# Fitting a minibinder to the helix and strand edge of PulG

The pseudopilin PulG, from the type II secretory pathway of Streptococcus, poses a problem of mixed chemistry. Its binding site sets a strand edge, with backbone groups available for hydrogen bonds, beside a helix where polar and hydrophobic side chains intermingle. An 82-residue minibinder has to accommodate both.

Target sequence, possibly one domain of the protein: MTSLVLGEMDRSRTQMQESLHQQEILNVATMAVQTGQDHLAINGVEVRMVKHDNEISIYDGQNEVLHVTKN

Starting binder: SLLRVRAIVEDEYGDIFTVEFNEVLADDPEVPAIIIDDDGNPHVLTFYLDPYGQVSDHDLDPGITLLSVTVEEIEEEEDPDN

Predicted starting complex, target first:
């Protein structure tokens, strides 16, 4: 029982740290869109915005984290 | 596990947007996003997830209407080598 509980607490902490990182990425991406910057790096979080006529993509490195398409 | 949240929204001018949030963590309580309307104005969208990874609530700018939202579990891309 005790070792199983400790294992679950460690996974929960790791997932929380990754969740906080994802929130930072999205916050930096929001600032990039609001200020019209196609590249923004703050506190080790770097995002790139690629804008086309009807769509915007936000990347964290090579990972697309947000994609918006006007239909 | 990772989730994809896909939302379809309509602005006050009748324009439809498809918004995809990729790599969302299941225990992330808040998922912010942005759309850009025809005038170039940003609109902030926020979706809230419950502990089961489903959207339990949302906060949209005035004039933005949520038409649909779906949550899909993403399997990480690990093709087996043949």
């Amino acid at each position: 029982m005790t070792s199983l509980v400790l294992g679950e607490m460690d996974r929960s902490r790791t997932q929380m740290q990754e969740s906080l990182h994802q929130q930072e990425i999205l916050n930096v991406a929001t600032m990039a869109v609001q200020t019209g910057q196609d590249h923004l790096a703050i506190n080790g979080v770097e995002v790139r915005m690629v804008k086309h006529d009807n769509e915007i993509s936000i990347y964290d490195g090579q990972n697309e984290v947000l994609h918006v398409t006007k239909n | 596990s990772l989730l994809r949240v896909r939302a379809i929204v309509e602005d006050e001018y009748g324009d439809i947007f498809t918004v995809e949030f990729n790599e969302v963590l299941a225990d992330d309580p808040e998922v912010p996003a942005i759309i850009i309307d025809d005038d170039g104005n940003p609109h902030v969208l926020t979706f809230y997830l419950d502990p089961y990874g489903q959207v339990s609530d949302h906060d949209l700018d005035p004039g933005i209407t949520l038409l649909s939202v779906t949550v899909e579990e993403i399997e990480e891309e690990e093709d087996p080598d043949n």

All structures and effects on binding here are a model's plausible estimates, not measurements. Each variant is made from the best design so far, called the parent sequence, and only a predicted improvement is carried forward.

## The helix face and the adjoining loop

The first mutation, V44N, replaces a valine in the binder's fourth strand that has no steady target contact. It is classified as affinity-neutral in the prediction. Asn44 makes no lasting contact either, which probably explains the indifference.

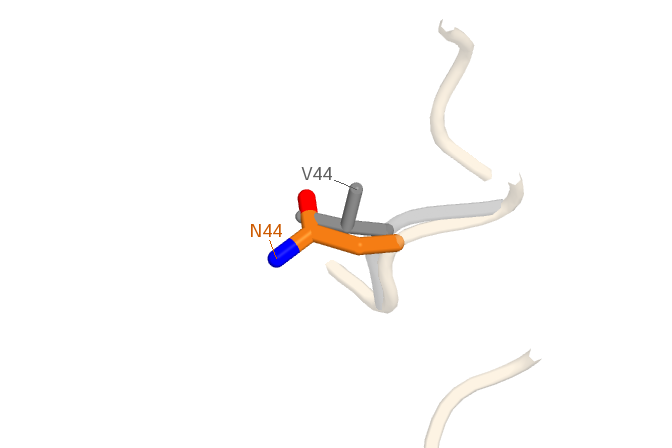
V44N, with the old binder laid onto the new pose, the old side chain gray and the new one orange; target residues, blue in close-ups, are too distant to be drawn here. In every panel, a dashed line is a polar contact in that particular model; the text counts only contacts that most of the models share.

Binder loop residue Asn22 hydrogen-bonds to the backbone of target Glu64 and Val65, while Ile34, in the third strand, rests on target Thr30. If the binder takes on N22P and I34V, its engagement will likely be enhanced, so both enter the parent sequence. Pro22 trades the hydrogen bonds for packing on the same residues, and Val34 meets target Val33 as well as Thr30, though binder Glu23 leaves target Asn63. Proline may stiffen the loop and valine may fit the helix better, but their contributions cannot be separated.

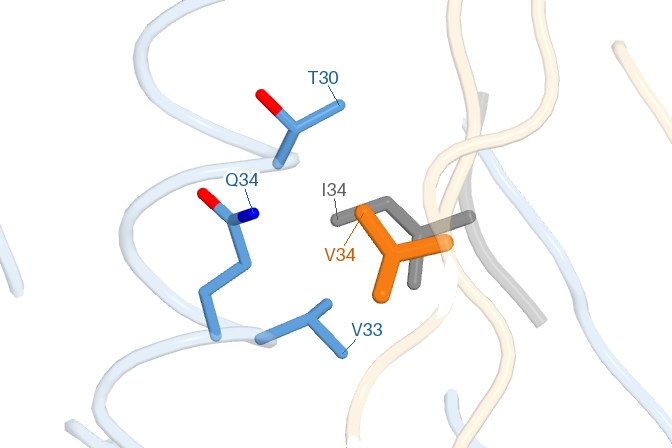
I34V beside target Thr30, Val33 and Gln34.

Consider F17G with L25Q. Phe17, in the second strand, lies against target Lys70, and loop residue Leu25 contacts target Glu18 and Gln22, bonding to the latter through its backbone. Relative to the parent sequence, predicted affinity is greatly lowered. The binder cannot be placed reliably, so its new contacts are unknown. Glycine removes an aromatic ring and tends to destabilize strands, a plausible cause, although L25Q may contribute.

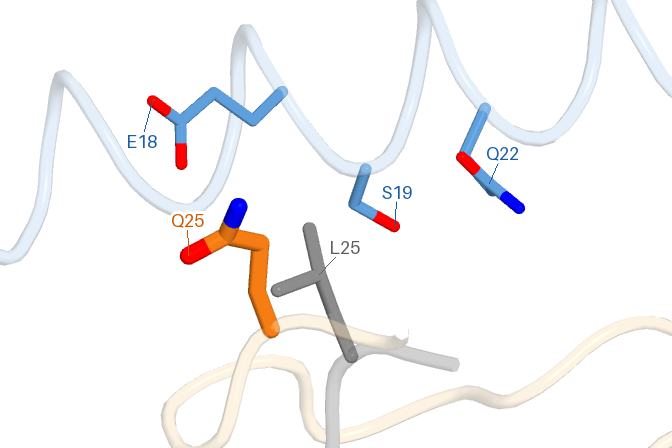
L25Q with target Glu18, Ser19 and Gln22.

L25R changes that leucine alone, putting a positive charge where it met target Glu18 and Gln22. With this mutation, the binder is expected to bind about as tightly. Arg25 only grazes Gln22 and forms no salt bridge with Glu18, suggesting that the leucine's packing matters little.

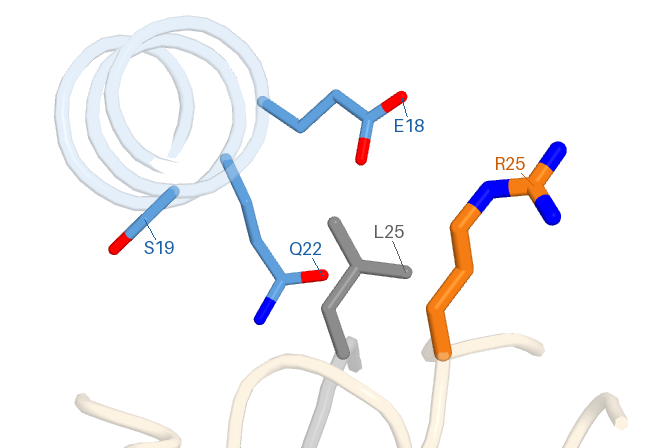
L25R with target Glu18, Ser19 and Gln22.

## The second and third strands

I16L alters a residue that packs and pairs backbones with target Asn71, and its companion I36V shortens one resting on target Val33. The predicted binding call is unchanged relative to the parent sequence. Leu16 keeps the backbone bond, Val36 just brushes target Val33 and Ile56, and binder Ile35 gains contact with target Val68. Small losses and gains in packing may cancel.

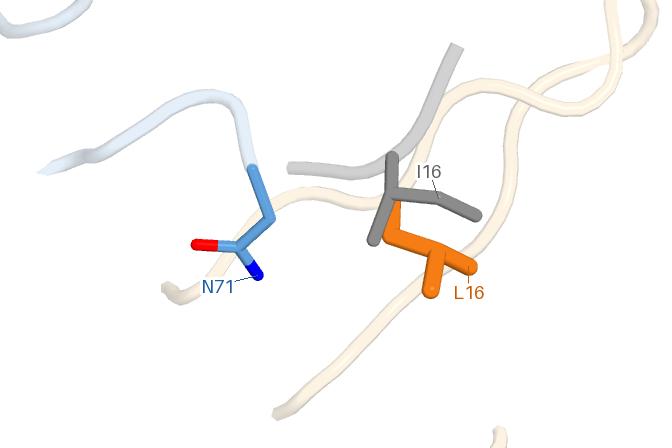
I16L next to target Asn71.

V34W puts a large indole in place of the valine touching target Thr30 and Val33. Set against the parent sequence, its modelled binding is inferior. Yet Trp34 keeps both partners, adds target Ala29, Ile58 and Leu66, and hydrogen-bonds to Thr30. These contacts do not explain the loss; perhaps making room for the ring strains the fit.

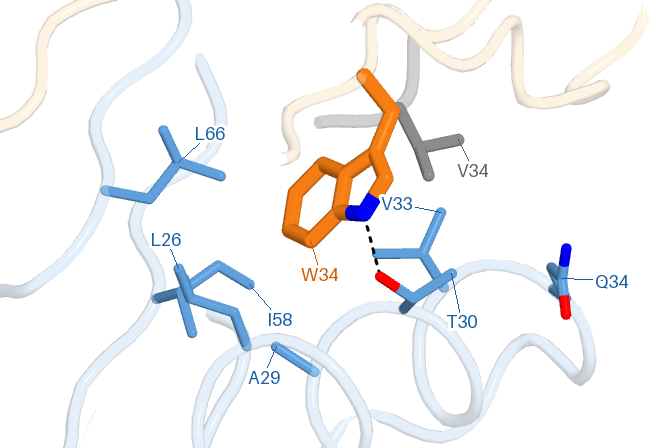
V34W among target Ala29, Thr30, Val33, Ile58 and Leu66.

V31L lengthens a third-strand residue that scarcely reaches target Leu26. The mutation is classified as affinity-enhancing in the prediction and joins the parent sequence. Leu31 still only skims Leu26, but binder Val24 now packs against target Gln22, and binder Asp28 hydrogen-bonds to it. The benefit seems indirect, possibly through repositioning of the preceding loop.

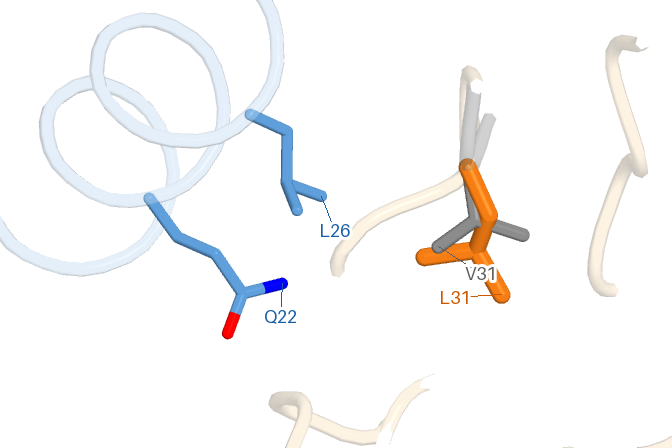
V31L near target Gln22 and Leu26.

## The strand edge and the loop over the helix

Binder Thr18 pairs backbones with target Thr69 and hydrogen-bonds to target Asn71. If the binder takes on T18N, its engagement will likely be preserved. Asn18 keeps only the backbone pairing, so the bond to Asn71 appears dispensable.

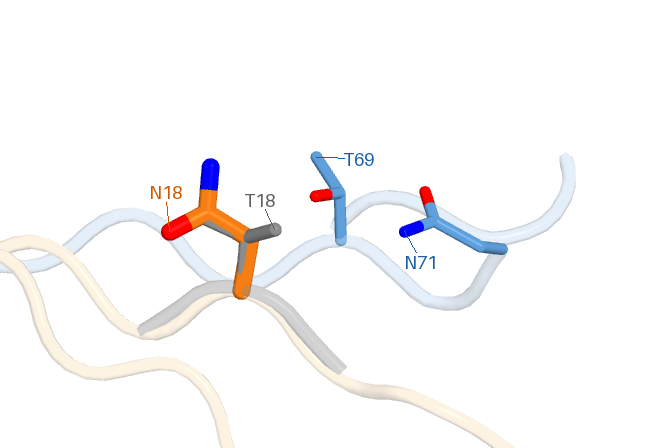
T18N beside target Thr69 and Asn71.

Consider V24Y with D27S, in the loop where Val24 sits against target Gln22 and Asp27 lightly touches target Gln15 and Ser19. Predicted affinity is lowered. Tyr24 contacts target Gln22 and Leu26 and hydrogen-bonds to Gln23, while Ser27 grazes Ser19 and binder Asp28 loses its bond to Gln22. The larger ring may displace the loop, but neither mutation is tested alone.

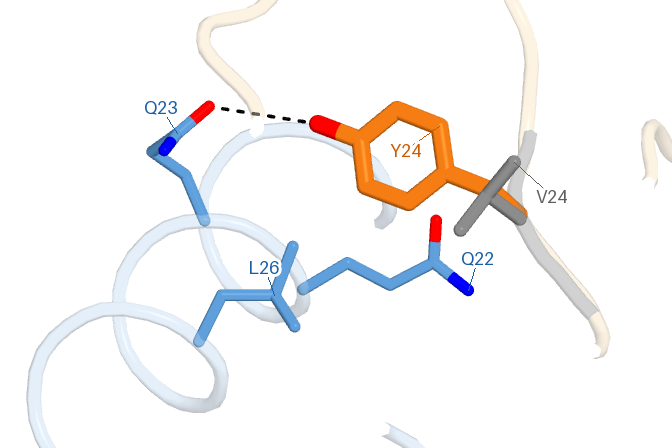
V24Y with target Gln22, Gln23 and Leu26.

T18Y brings an aromatic ring to the position where threonine bonds with target Thr69 and Asn71. With it, the binder is expected to bind just about as tightly. Tyr18 retains the backbone pairing and leans on Asn71 instead of hydrogen-bonding to it. As with asparagine, the backbone seems to do the work.

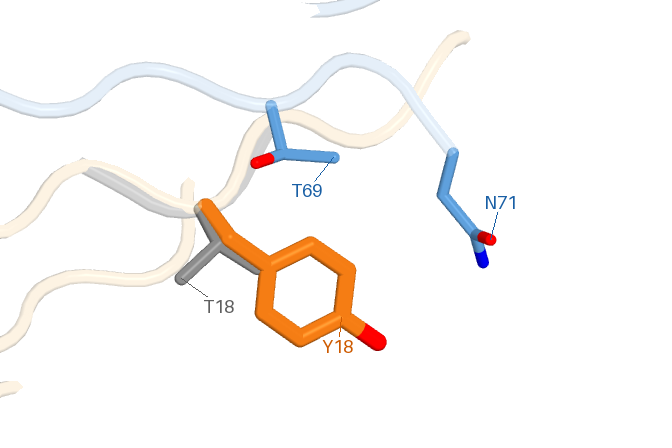
T18Y beside target Thr69 and Asn71.

D27T removes a loop charge in marginal contact with target Gln15 and Ser19. The computed binding call is unchanged. Thr27 makes a backbone hydrogen bond to Ser19, and binder Pro29 meets target Gln23. Such peripheral contacts may be worth little more than the water they replace.

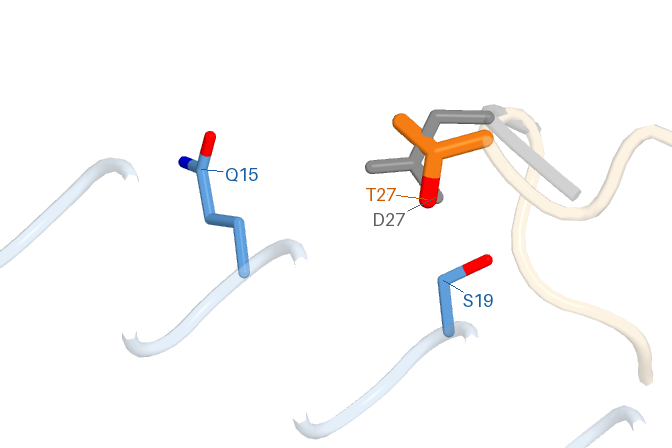
D27T near target Gln15 and Ser19.

## Around the target's Leu66 and Gln22

The next variant combines L31V, reverting the leucine that skims target Leu26, with A33K, replacing a third-strand alanine packed against target Leu66. Set against the parent sequence, its predicted binding is far inferior. Neither new residue holds a steady contact, and binder Leu25 and Asp28 lose their hydrogen bonds to target Gln22, although Glu23 gains one. The reversion presumably surrenders the earlier benefit, and a long, charged lysine may fit poorly beside Leu66.

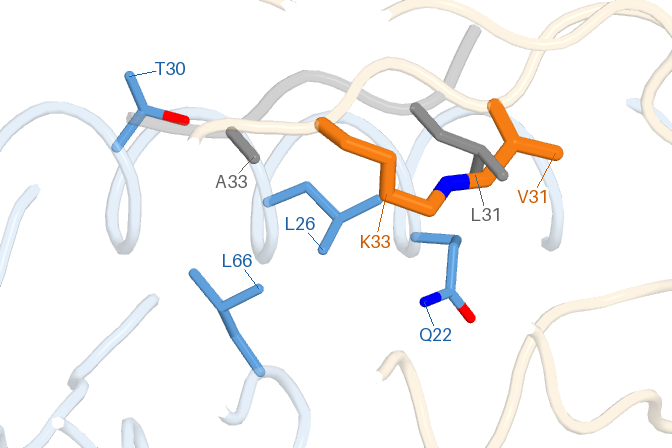
A33K and L31V with target Gln22, Leu26, Thr30 and Leu66.

D28Y replaces the loop aspartate that both touches and hydrogen-bonds to target Gln22. Its predicted classification is affinity-neutral. Tyr28 lies instead along target Ser19, Leu20 and Gln23, so new packing may offset the lost hold on Gln22.

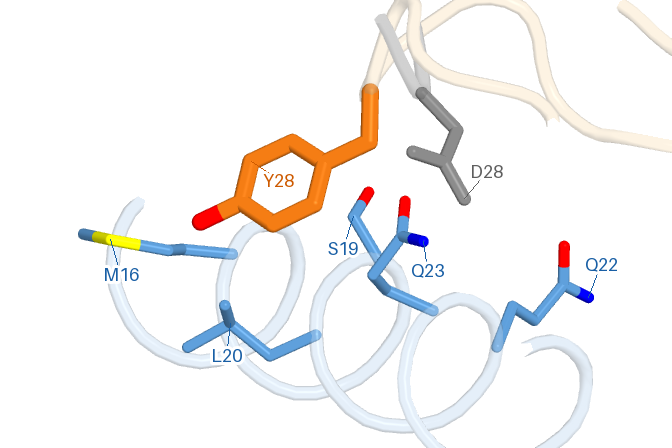
D28Y against target Ser19, Leu20, Gln22 and Gln23.

Phe21, in the binder's second strand, bridges Leu26 on the target's helix and Leu66 on its strand. If the binder takes on F21M, its engagement will likely be impaired. Met21 makes only glancing contact with target Val65 and Leu66, and binder Pro32, Ala33 and Val34 lose packing on target Thr30, Leu66 and Gln34, respectively. The rigid ring probably seats this whole patch in a way flexible methionine cannot.

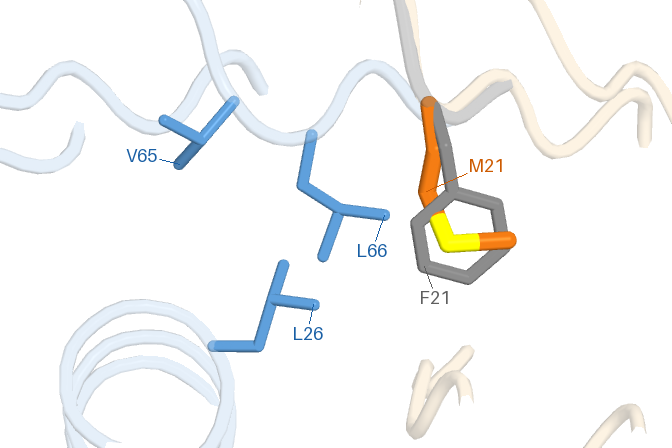
F21M with target Leu26, Val65 and Leu66.

Consider E20D with A33K. Binder Glu20 pairs backbones with target His67, and Ala33 rests on target Leu66. Computed affinity is sharply lowered. Asp20 keeps the pairing and packs against His67, whereas Lys33 leaves Leu66 and merely brushes target Leu26 and Thr30. Both variants containing A33K suffer large losses, making lysine the likelier cause, though it is never isolated.

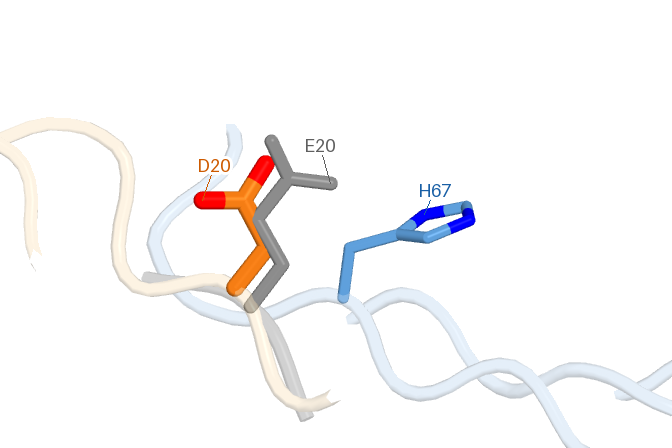
E20D beside target His67.

## The loop and the fourth strand

L25T shortens the leucine that contacts target Glu18, Ser19 and Gln22. With this mutation, the binder is expected to bind about as tightly. Thr25 loses the packing but keeps the backbone bond to Gln22, while binder Asp28 and Glu30 form new bonds with target Gln23. The loop seems able to adjust to different side chains here.

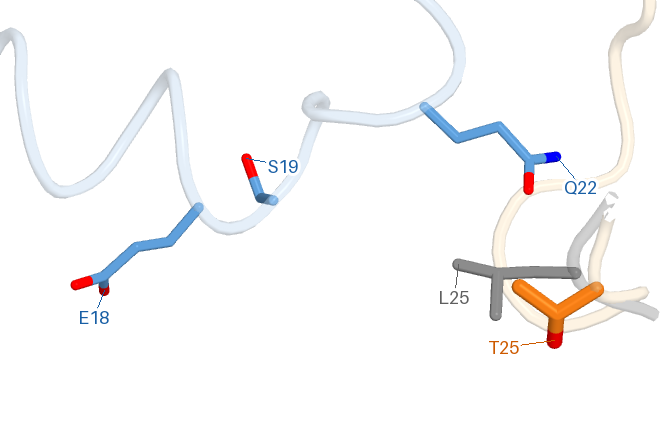
L25T with target Glu18, Ser19 and Gln22.

D28L replaces the aspartate bonded to target Gln22, and V44N accompanies it at a valine that now grazes target Gln34. The predicted binding call is improved relative to the parent sequence, and both are kept. Leu28 packs along target Ser19, Gln22 and Gln23, Asn44 hydrogen-bonds to Gln34, and the backbones of binder Glu23 and Glu30 bond to target Gln22 and Gln23, respectively. Leucine may cover the glutamines' nonpolar stems while asparagine supplies a matching amide. V44N alone is neutral in the starting design, but it lacks this bond there, so either mutation or both may help.

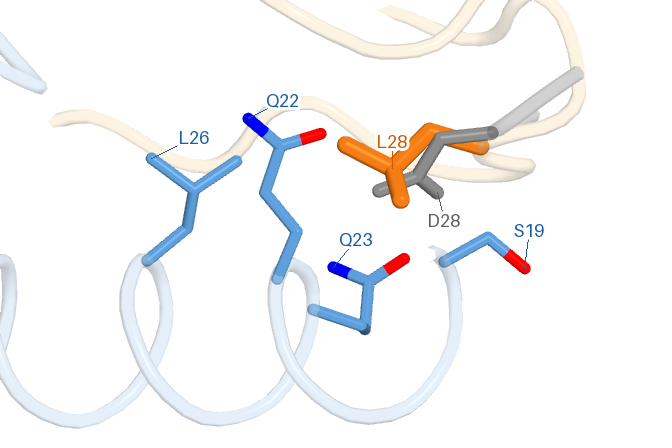
D28L against target Ser19, Gln22, Gln23 and Leu26.

## The whole interface

The best design carries N22P, D28L, V31L, I34V and V44N. It is predicted to bind far better than the start, with a confidently modelled interface.

Final binder: SLLRVRAIVEDEYGDIFTVEFPEVLADLPELPAVIIDDDGNPHNLTFYLDPYGQVSDHDLDPGITLLSVTVEEIEEEEDPDN

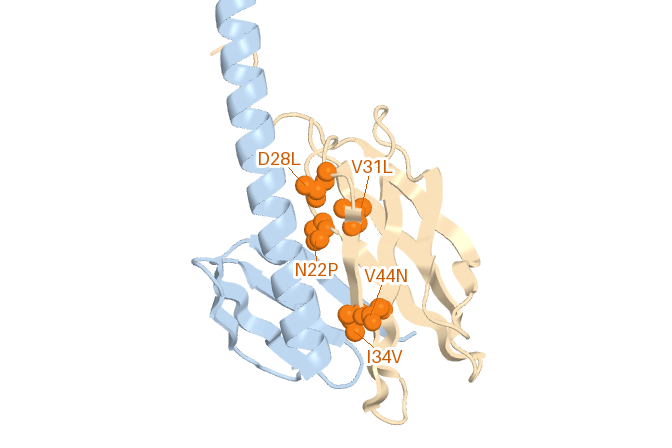
The final complex, with the target pale blue, the binder pale orange and side chains that differ from the start as orange spheres.

The predictions favor a binder strand that pairs through positions 16, 18 and 20 with target Asn71, Thr69 and His67, with some freedom of side chain at 16 and 18. Beside it, the best design keeps Phe17 against target Lys70, which also forms salt bridges with binder Asp15 and Asp38.

At the hydrophobic centre, they favor aromatic Phe21 and apparently a small residue such as Ala33 against target Leu66, with compact Val34 on the helix. Leucine at binder position 31 is preferred to valine, while Pro22 with Val34, and Leu28 with Asn44, are supported as pairs. Loop positions 25 and 27 tolerate the single mutations tried.

The predictions disfavor tryptophan at 34 and methionine at 21 and, on the evidence of paired mutations, lysine at 33, glycine at 17 and tyrosine at 24. On this target, a side chain's fit appears to matter more than how many residues it reaches.